Redesigning a nanobody against Immunity protein 8

The target is Immunity protein 8 from Eubacteriales, or possibly one domain of it: MEDIFYLSTKKINVKDINKIAEKVNVKSTFIPKTLDVLEIEYCDGITASWFNMSLCEFQEPEDEKFLNDNKIEAVFCISHHPRNLKIIMPHIKNVLKEYGGWIGNDNEKFQPWFNLENIESFEYQI

The starting binder is this nanobody, numbered sequentially along its chain: QVQLVESGGGSVQAGGSLRLSCAASGTTSSIEIMGWFRQAPGKEREGVAALRIAKGRSYYADSVKGRFTVSLDNAKNTVYLQMNSLKPEDTALYYCAADNDDSLSFFLGAGIDYWGQGTQVTVSA

Predicted starting complex, target first:
Amino acid sequence: MEDIFYLSTKKINVKDINKIAEKVNVKSTFIPKTLDVLEIEYCDGITASWFNMSLCEFQEPEDEKFLNDNKIEAVFCISHHPRNLKIIMPHIKNVLKEYGGWIGNDNEKFQPWFNLENIESFEYQI
Amino acid sequence: QVQLVESGGGSVQAGGSLRLSCAASGTTSSIEIMGWFRQAPGKEREGVAALRIAKGRSYYADSVKGRFTVSLDNAKNTVYLQMNSLKPEDTALYYCAADNDDSLSFFLGAGIDYWGQGTQVTVSA
């Protein structure tokens, strides 16, 4: 499993991400009662989880400063199998179309960032 | 090759506090994420808190946010769960868990490499 991040300046919850998943006709979705997560089966055996991260759970001062400086209001951690990312990408692109924002990596300051305009550069790396 | 030993469980009145400890031993350098799960009688085991070791980032179940804090002592290879404002609903067997994959899918509880034996927490009304 690997993690990538969706970052947005808009206040977004798991139900908003689920609404976009419905538009791209994923096989099934599930929102557990005990976790702030959207679990998705995109097609047979191809799954990912979108964890809505509380901004107060970022304990590192550098992360808090980064999020505040960039006016980030939502961070989703997308946990996926690396080989499945191409199948997930249509959902990601539609989220970027609806709410703007970026896909970031599991690195310092989530770098590198990709928005809707340059997301194809990210796709070539997978 | 990794052993996890929990301690610090016990009985407390509602509104009280407990601190759980989980000491890791063996080949601990491969561990990327550690956390806590709980299972109440007749219920499914659920994720409570997790800490990504290299990033120092923590995650919590909605039911414990603001009351529980997960932390790590690198020198002792020990993860802690500070539990404040305890409620009778927090009564459960608490398990320490650790995994070599650095992913939040850990919180779903599937495919986890290492589990402790559990420590009982009981909260009286």
């Amino acid at each position: 499993m690997e993690d990538i991040f969706y970052l947005s300046t808009k206040k977004i919850n798991v139900k908003d991400i689920n609404k976009i998943a419905e538009k791209v006709n994923v096989k099934s979705t599930f929102i557990p009662k005990t976790l702030d997560v959207l679990e998705i089966e995109y097609c047979d055996g191809i799954t990912a989880s979108w964890f809505n991260m509380s901004l107060c759970e970022f304990q590192e001062p550098e992360d808090e400063k980064f999020l505040n400086d960039n006016k980030i209001e939502a961070v989703f951690c997308i946990s996926h199998h690396p080989r499945n990312l191409k199948i997930i990408m249509p959902h990601i692109k539609n989220v970027l179309k609806e709410y703007g924002g970026w896909i970031g990596n599991d690195n310092e300051k989530f770098q590198p960032w990709f928005n809707l305009e340059n997301i194809e550069s990210f796709e070539y790396q997978i | 090759q990794v052993q996890l030993v929990e301690s610090g469980g016990g009985s407390v009145q509602a509104g009280g506090s407990l601190r759980l400890s989980c000491a890791a031993s063996g080949t601990t350098s491969s561990i990327e994420i550690m956390g806590w799960f709980r299972q109440a009688p007749g219920k499914e085991r659920e994720g409570v808190a997790a800490l990504r070791i290299a990033k120092g980032r923590s995650y919590y179940a909605d039911s414990v946010k603001g009351r529980f804090t997960v932390s790590l002592d690198n020198a002792k290879n020990t993860v802690y769960l500070q539990m404040n404002s305890l409620k009778p609903e927090d009564t459960a067997l608490y398990y320490c868990a650790a995994d070599n994959d650095d992913s939040l899918s850990f919180f779903l509880g599937a495919g986890i490499d290492y589990w402790g034996q559990g420590t009982q927490v009981t909260v009286s009304a």

All structures and binding effects described here are computed predictions, not laboratory measurements.

1. Q: Is p.Lys55His/p.Ser58Asn/p.Asp102Lys/p.Ser103Phe a predicted upgrade on the starting design? A: No, a large downgrade. In the starting binder, Lys55 in CDR2 rests against target Asp106, and Ser58 hydrogen-bonds to target Gln59. In CDR3, Ser103 touches target Met1 and hydrogen-bonds to target Asp3, while Asp102 sits near the like-charged target Asp106. Lysine might relieve that repulsion, but phenylalanine cannot replace serine's hydroxyl. The variant has no reliable modelled placement, so the cause stays uncertain. The starting design remains the baseline.

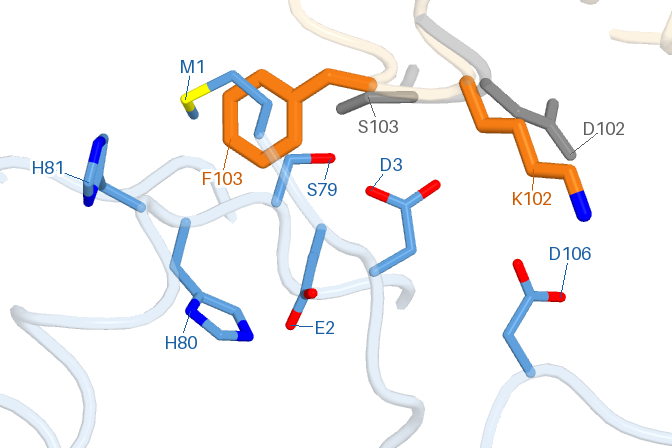
The p.Ser103Phe and p.Asp102Lys changes are laid onto the earlier pose near target Met1, Asp3 and Asp106, with old side chains gray, new ones orange and target residues blue. These views use one predicted model apiece and draw its polar contacts as dashes; the text goes by what most predictions agree on, which may be fewer bonds.

2. Q: With p.Asp101Met/p.Leu104Thr, is predicted binding tightened or loosened? A: Greatly loosened, by the look of it. In the baseline's CDR3, Asp101 only grazes target Met1, whereas Leu104 lies against target Phe51 and Cys77 and makes a backbone hydrogen bond to target Asp3. A smaller, more polar threonine may cover that hydrophobic patch poorly. With paired changes and no dependable pose, this is only an inference. Neither change is kept.

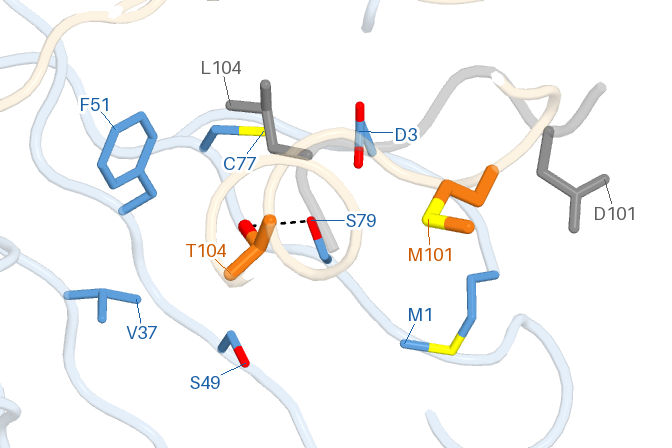
The p.Leu104Thr and p.Asp101Met changes appear with target Met1, Asp3, Phe51 and Cys77.

3. Q: Is the binder predicted to bind better with p.Arg57Phe? A: Yes, far better. Binder Arg57 in CDR2 forms a salt bridge with target Asp63 and leans on target Phe58 and Phe110. Phenylalanine gives up the charge and settles against target Met53 and Phe58. Its neighbours in the binder, Gly56 and Ser58, gain backbone-to-backbone hydrogen bonds with target Gln59 and Glu57 respectively, although binder Arg52 loses its salt bridge to target Asp3. Hydrophobic packing and a reseated loop plausibly outweigh the lost charge pairing. This becomes the baseline.

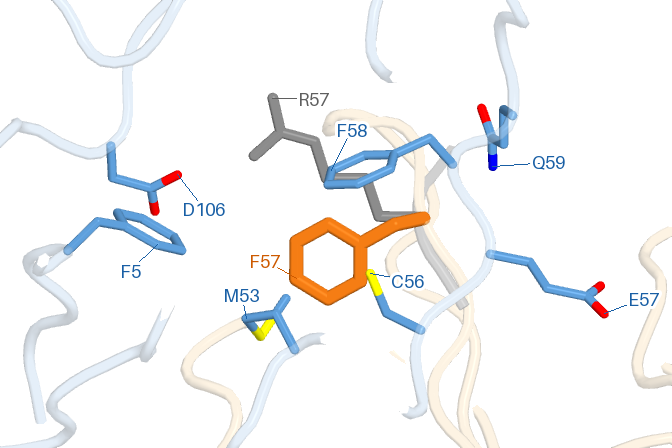
The p.Arg57Phe change is shown among target Met53, Glu57, Phe58 and Gln59.

4. Q: How would p.Arg52Lys/p.Phe57Arg/p.Tyr59His/p.Leu104Phe change the binder's modelled engagement with the target? A: It strengthens engagement. In CDR2, Lys52 pairs with target Asp3 as well as Asp106, where arginine reached only the latter. The restored Arg57 trades phenylalanine's contacts for salt bridges to target Asp63 and Asp106, a hydrogen bond to the Asn107 backbone and packing on Phe110. Binder His59 gives up tyrosine's broad packing and its bonds to the backbone of target Asp36 and Asn52, but keeps Met53 and hydrogen-bonds to Glu57. In CDR3, Phe104 adds target Met53 to leucine's contacts. The backbone bonds gained in round 3 disappear, while framework Tyr60 and Lys65 bond to target Glu57 and Ser54 respectively. No single change can claim the gain, but the value of a residue at binder position 57 appears to depend on its surroundings. The whole set enters the baseline.

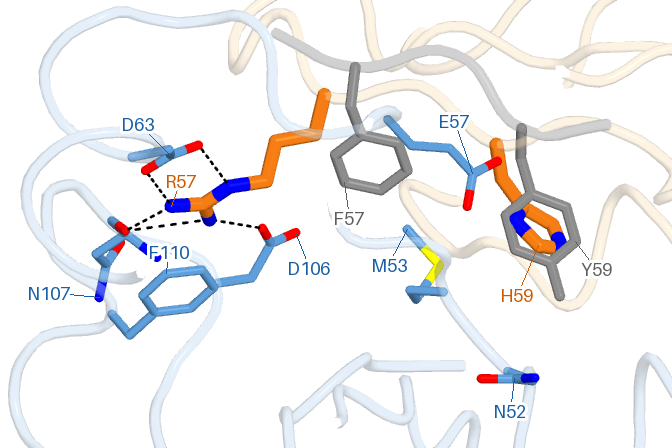
The p.Phe57Arg and p.Tyr59His changes are drawn with target Met53, Glu57, Asp63, Asp106 and Phe110.

5. Q: Could you tell me whether p.Ile33Ser/p.Lys52Asn/p.Ser58Thr/p.His59Tyr tends to improve or spoil predicted binding? A: It tends to spoil it badly. In the baseline, Ile33 in CDR1 has no lasting target contact and Ser58 has very little, while His59 bonds to target Glu57. Neutral asparagine cannot reproduce binder Lys52's salt bridges to target Asp3 and Asp106. That makes it a likely contributor, though the variant yields no trustworthy pose to check. The baseline stands.

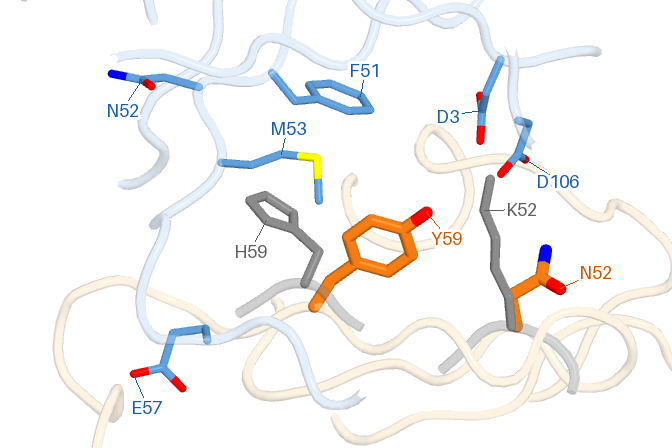
The p.His59Tyr and p.Lys52Asn changes appear beside target Asp3, Met53, Glu57 and Asp106.

6. Q: Is p.Ser105Gly a predicted upgrade? A: No, more of a sidegrade. Binder Ser105 in CDR3 touches target Met1 and makes a backbone hydrogen bond to target Ser79. Glycine loses the Met1 contact but keeps the bond, which needs no side chain. Elsewhere, binder Ser58 gains a bond to the backbone of target Glu57 and binder Ser103 meets target Glu2, while binder Lys65 stops packing against Glu57. The serine side chain seems dispensable, but the baseline is unchanged.

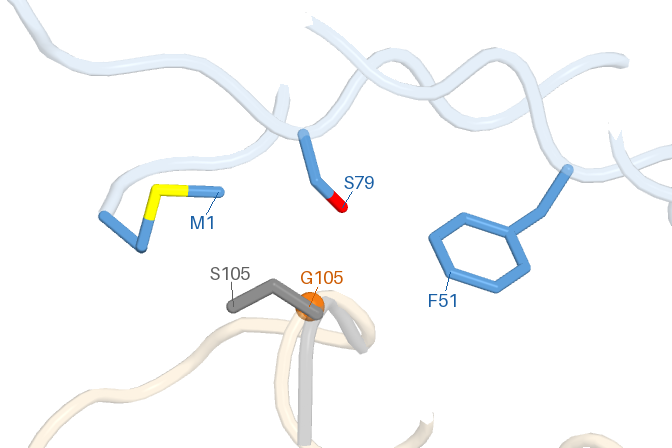
The p.Ser105Gly change is shown with target Met1, Phe51 and Ser79.

7. Q: With p.Ser105Gly/p.Phe107Leu, is modelled binding tightened or loosened? A: Tightened, by the look of it. Binder Gly105 again drops target Met1 and keeps the bond to Ser79. Further along CDR3, Phe107 lies against target Phe51, whereas its leucine replacement meets target Leu35. Binder His59 now reaches Phe51, and binder Asp62 and Asp101 gain hydrogen bonds to the backbone of target Thr34 and Met1 respectively, though binder Lys65 loses its packing on target Ser54. Since glycine alone made little difference, the leucine probably drives the gain, alone or in partnership with it. A smaller hydrophobic side chain may let the binder sit closer. Both changes join the baseline.

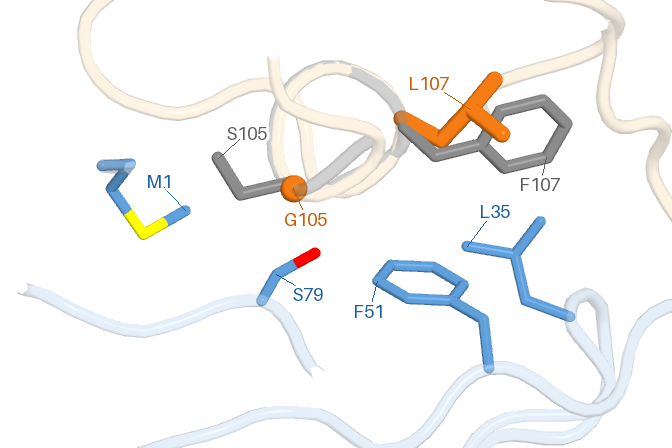
The p.Ser105Gly and p.Phe107Leu changes are drawn near target Met1, Leu35, Phe51 and Ser79.

8. Q: Is the binder expected to bind better with p.His59Asn/p.Leu107Ile? A: No, worse. Binder His59 touches target Phe51, Met53 and Glu57 and hydrogen-bonds to the last, but asparagine retains only Met53. Binder Ile107 keeps target Leu35 and adds Phe51. Binder Lys55 gains contacts around target Asp106 and Asn107, while binder Lys65 and Asp101 lose their bonds to target Ser54 and Met1. Losing histidine's ring is a plausible cause, although neither change is tested alone. The baseline stays.

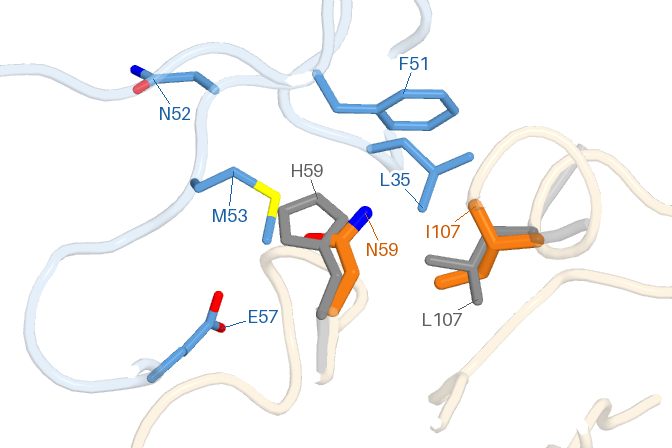
The p.His59Asn and p.Leu107Ile changes appear with target Leu35, Phe51, Met53 and Glu57.

9. Q: How would p.Lys55Tyr change predicted engagement with the target? A: It leaves engagement about the same. Binder Lys55 rests on target Asp106 without forming a salt bridge, and tyrosine lies against target Asn107 and Glu108 instead. Binder Lys65 also loses its salt bridge to target Glu57. This spot in CDR2 seems not to need a positive charge, despite its acidic surroundings. The baseline keeps lysine.

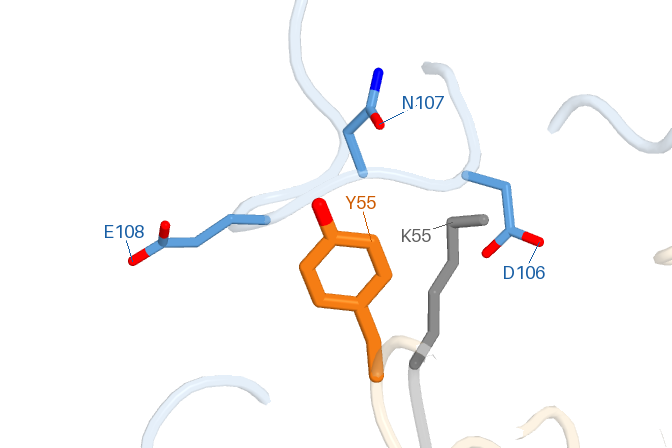
The p.Lys55Tyr change is shown beside target Asp106, Asn107 and Glu108.

10. Q: Would you say p.Arg57Lys/p.Phe104Val/p.Gly105Asp/p.Leu108Phe tends to improve or spoil modelled binding? A: It tends to spoil it severely. Lysine keeps binder Arg57's charge but lacks the broad guanidinium group that links target Asp63, Asp106 and Asn107. Valine offers less surface than binder Phe104 to target Phe51, Met53 and Cys77. Aspartate adds charge where binder Gly105 approaches target Ser79, and phenylalanine adds bulk where binder Leu108 meets target Glu39 and Phe51. Any of these could matter, and no credible pose emerges to separate them. None is kept.

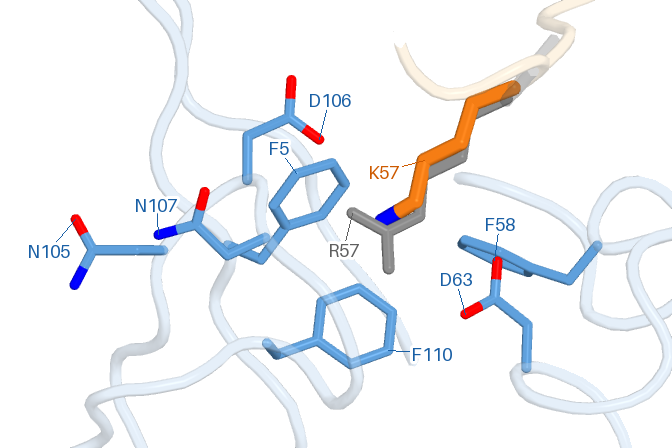
The p.Arg57Lys change is laid onto the earlier pose among target Phe58, Asp63, Asp106, Asn107 and Phe110.

11. Q: Is p.Lys55Leu/p.Ser58Asn/p.Ser103Asp/p.Phe104Trp a predicted upgrade? A: No, a downgrade. Binder Leu55 shifts from target Asp106 to Asn107 and Glu108, position 58 stays at the fringe, and Trp104 keeps phenylalanine's partners. Binder Asp103, however, loses serine's hydrogen bonds to target Asp3 and Ser79 and puts a negative charge beside Asp3. That repulsion is the likeliest culprit, though binder His59 also leaves target Phe51 and binder Lys65 leaves target Glu57. The baseline holds.

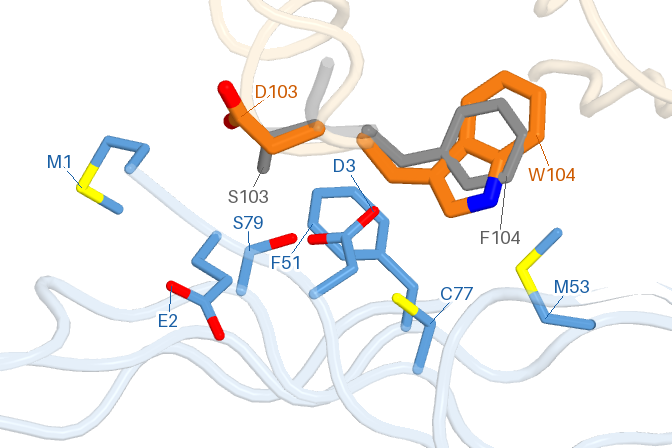
The p.Phe104Trp and p.Ser103Asp changes are drawn with target Asp3, Phe51, Met53, Cys77 and Ser79.

12. Q: With p.Lys55Met/p.Arg57Leu/p.Ser58Ala/p.Gly105Thr, is predicted binding tightened or loosened? A: Loosened, by the look of it. Binder Met55 moves from target Asp106 to Phe5 and Phe110, while Ala58 remains marginal. Binder Leu57 lies on target Phe5, Met53 and Phe58 but forfeits arginine's salt bridges and hydrogen bond. Binder Thr105 loses the backbone bond to target Ser79, and binder Lys65 parts from target Glu57. Here the new packing apparently fails to repay the polar losses, but round 3 warns against blaming a hydrophobic residue at binder position 57 by itself. The set is dropped.

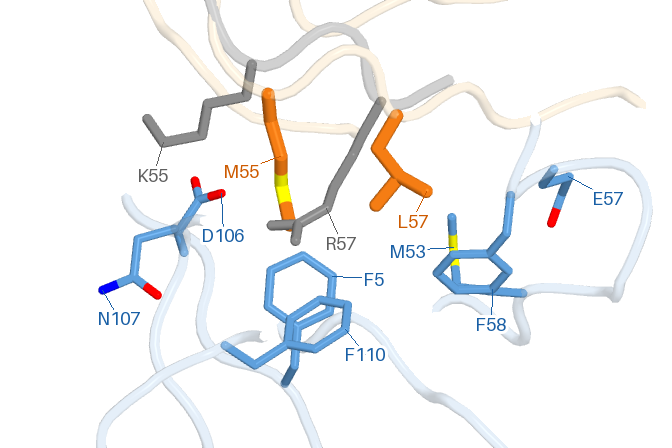
The p.Arg57Leu and p.Lys55Met changes appear among target Phe5, Met53, Phe58, Asp106 and Phe110.

13. Q: Is the binder predicted to bind better with p.Arg57Lys/p.Ser58Gly/p.Ser103Ala/p.Leu108Glu? A: No, far worse. Lysine may again be a poor stand-in for binder Arg57, and glycine could make CDR2 floppier. Alanine removes the hydroxyl with which binder Ser103 bonds to target Asp3 and Ser79. Glutamate in place of binder Leu108 would bring negative charge up against target Glu39 and Phe51. These remain conjectures, since the variant finds no convincing placement. The baseline is retained.

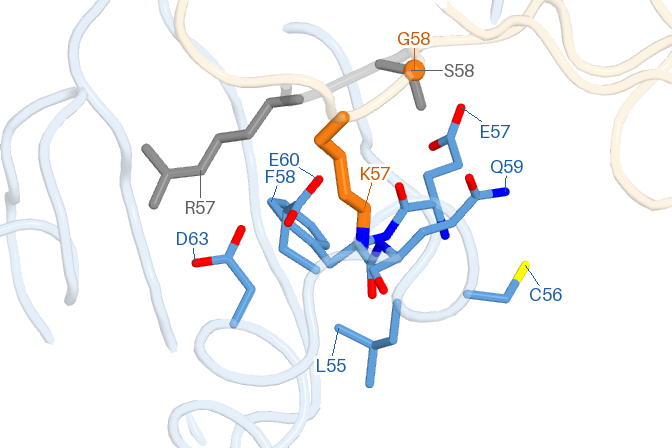
The p.Arg57Lys and p.Ser58Gly changes are laid onto the earlier pose near target Glu57, Phe58, Gln59 and Asp63.

14. Q: How would p.Lys52Arg/p.Leu108Thr change modelled engagement with the target? A: It weakens engagement sharply. Binder Arg52 preserves lysine's salt bridges to target Asp3 and Asp106, though not its packing on Asp106. Binder Thr108 merely brushes target Glu39, Ser49 and Phe51, where leucine sits firmly against Glu39 and Phe51. Because earlier baselines accommodate Arg52, the lost hydrophobic contact is the likelier cause. Neither change is adopted.

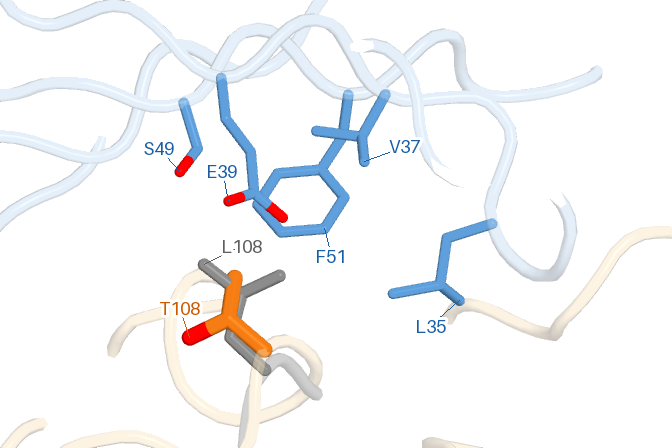
The p.Leu108Thr change is shown with target Glu39, Ser49 and Phe51.

15. Q: Could you let me know whether p.Lys52His tends to improve or spoil predicted binding? A: It tends to spoil it badly. This change alone leaves the binder without a reliable pose. Histidine is shorter than lysine and mostly uncharged at neutral pH, so it probably cannot bridge target Asp3 and Asp106 as lysine and arginine can. The baseline keeps Lys52.

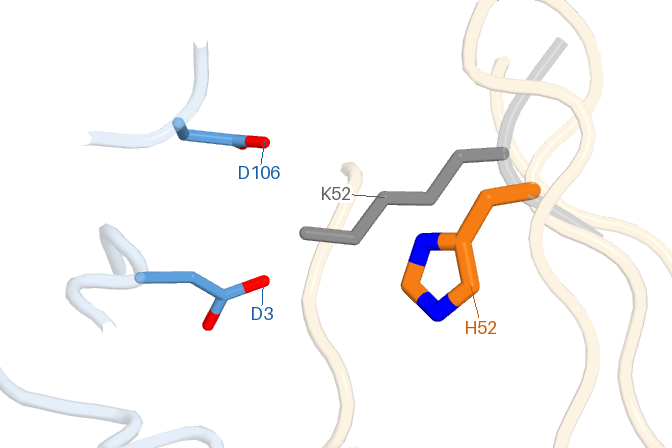
The p.Lys52His change is drawn beside target Asp3 and Asp106.

The best design overall is the baseline from round 7, carrying p.Arg52Lys/p.Tyr59His/p.Leu104Phe/p.Ser105Gly/p.Phe107Leu. It has a confidently modelled interface and is predicted to bind far better than the starting design.

Its sequence is: QVQLVESGGGSVQAGGSLRLSCAASGTTSSIEIMGWFRQAPGKEREGVAALKIAKGRSHYADSVKGRFTVSLDNAKNTVYLQMNSLKPEDTALYYCAADNDDSFGFLLGAGIDYWGQGTQVTVSA

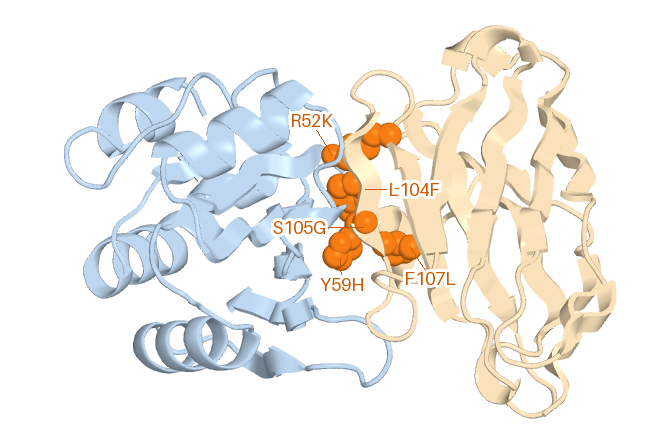
The final complex has the target in pale blue, the binder in pale orange and the side chains that differ from the start as orange spheres.

What does this target want from a binder? The predictions favor positive charge facing its acidic residues and hydrophobic side chains over the patch around its Phe51. In CDR2, they favor a long, positive side chain at position 52, preferably lysine, between target Asp3 and Asp106. Arg57 suits target Asp63, Asp106 and the nearby aromatic rings, although phenylalanine does better in the starting context. His59 combines packing with a hydrogen bond to target Glu57, supported by framework Tyr60 and Lys65. Binder position 55 appears more tolerant.

In CDR3, the predictions favor a small hydroxyl-bearing residue at 103 for target Asp3 and Ser79, a large hydrophobic one at 104 for target Phe51, Met53 and Cys77, and a very small one at 105. Leucine suits both 107, against target Leu35, and 108, against target Glu39 and Phe51.

They most clearly disfavor histidine at binder position 52. With less certainty, because these changes come in groups, they also disfavor asparagine at 52 or 59, lysine at 57, small or polar residues at 104 and 108, and acidic side chains facing target Asp3 or Glu39.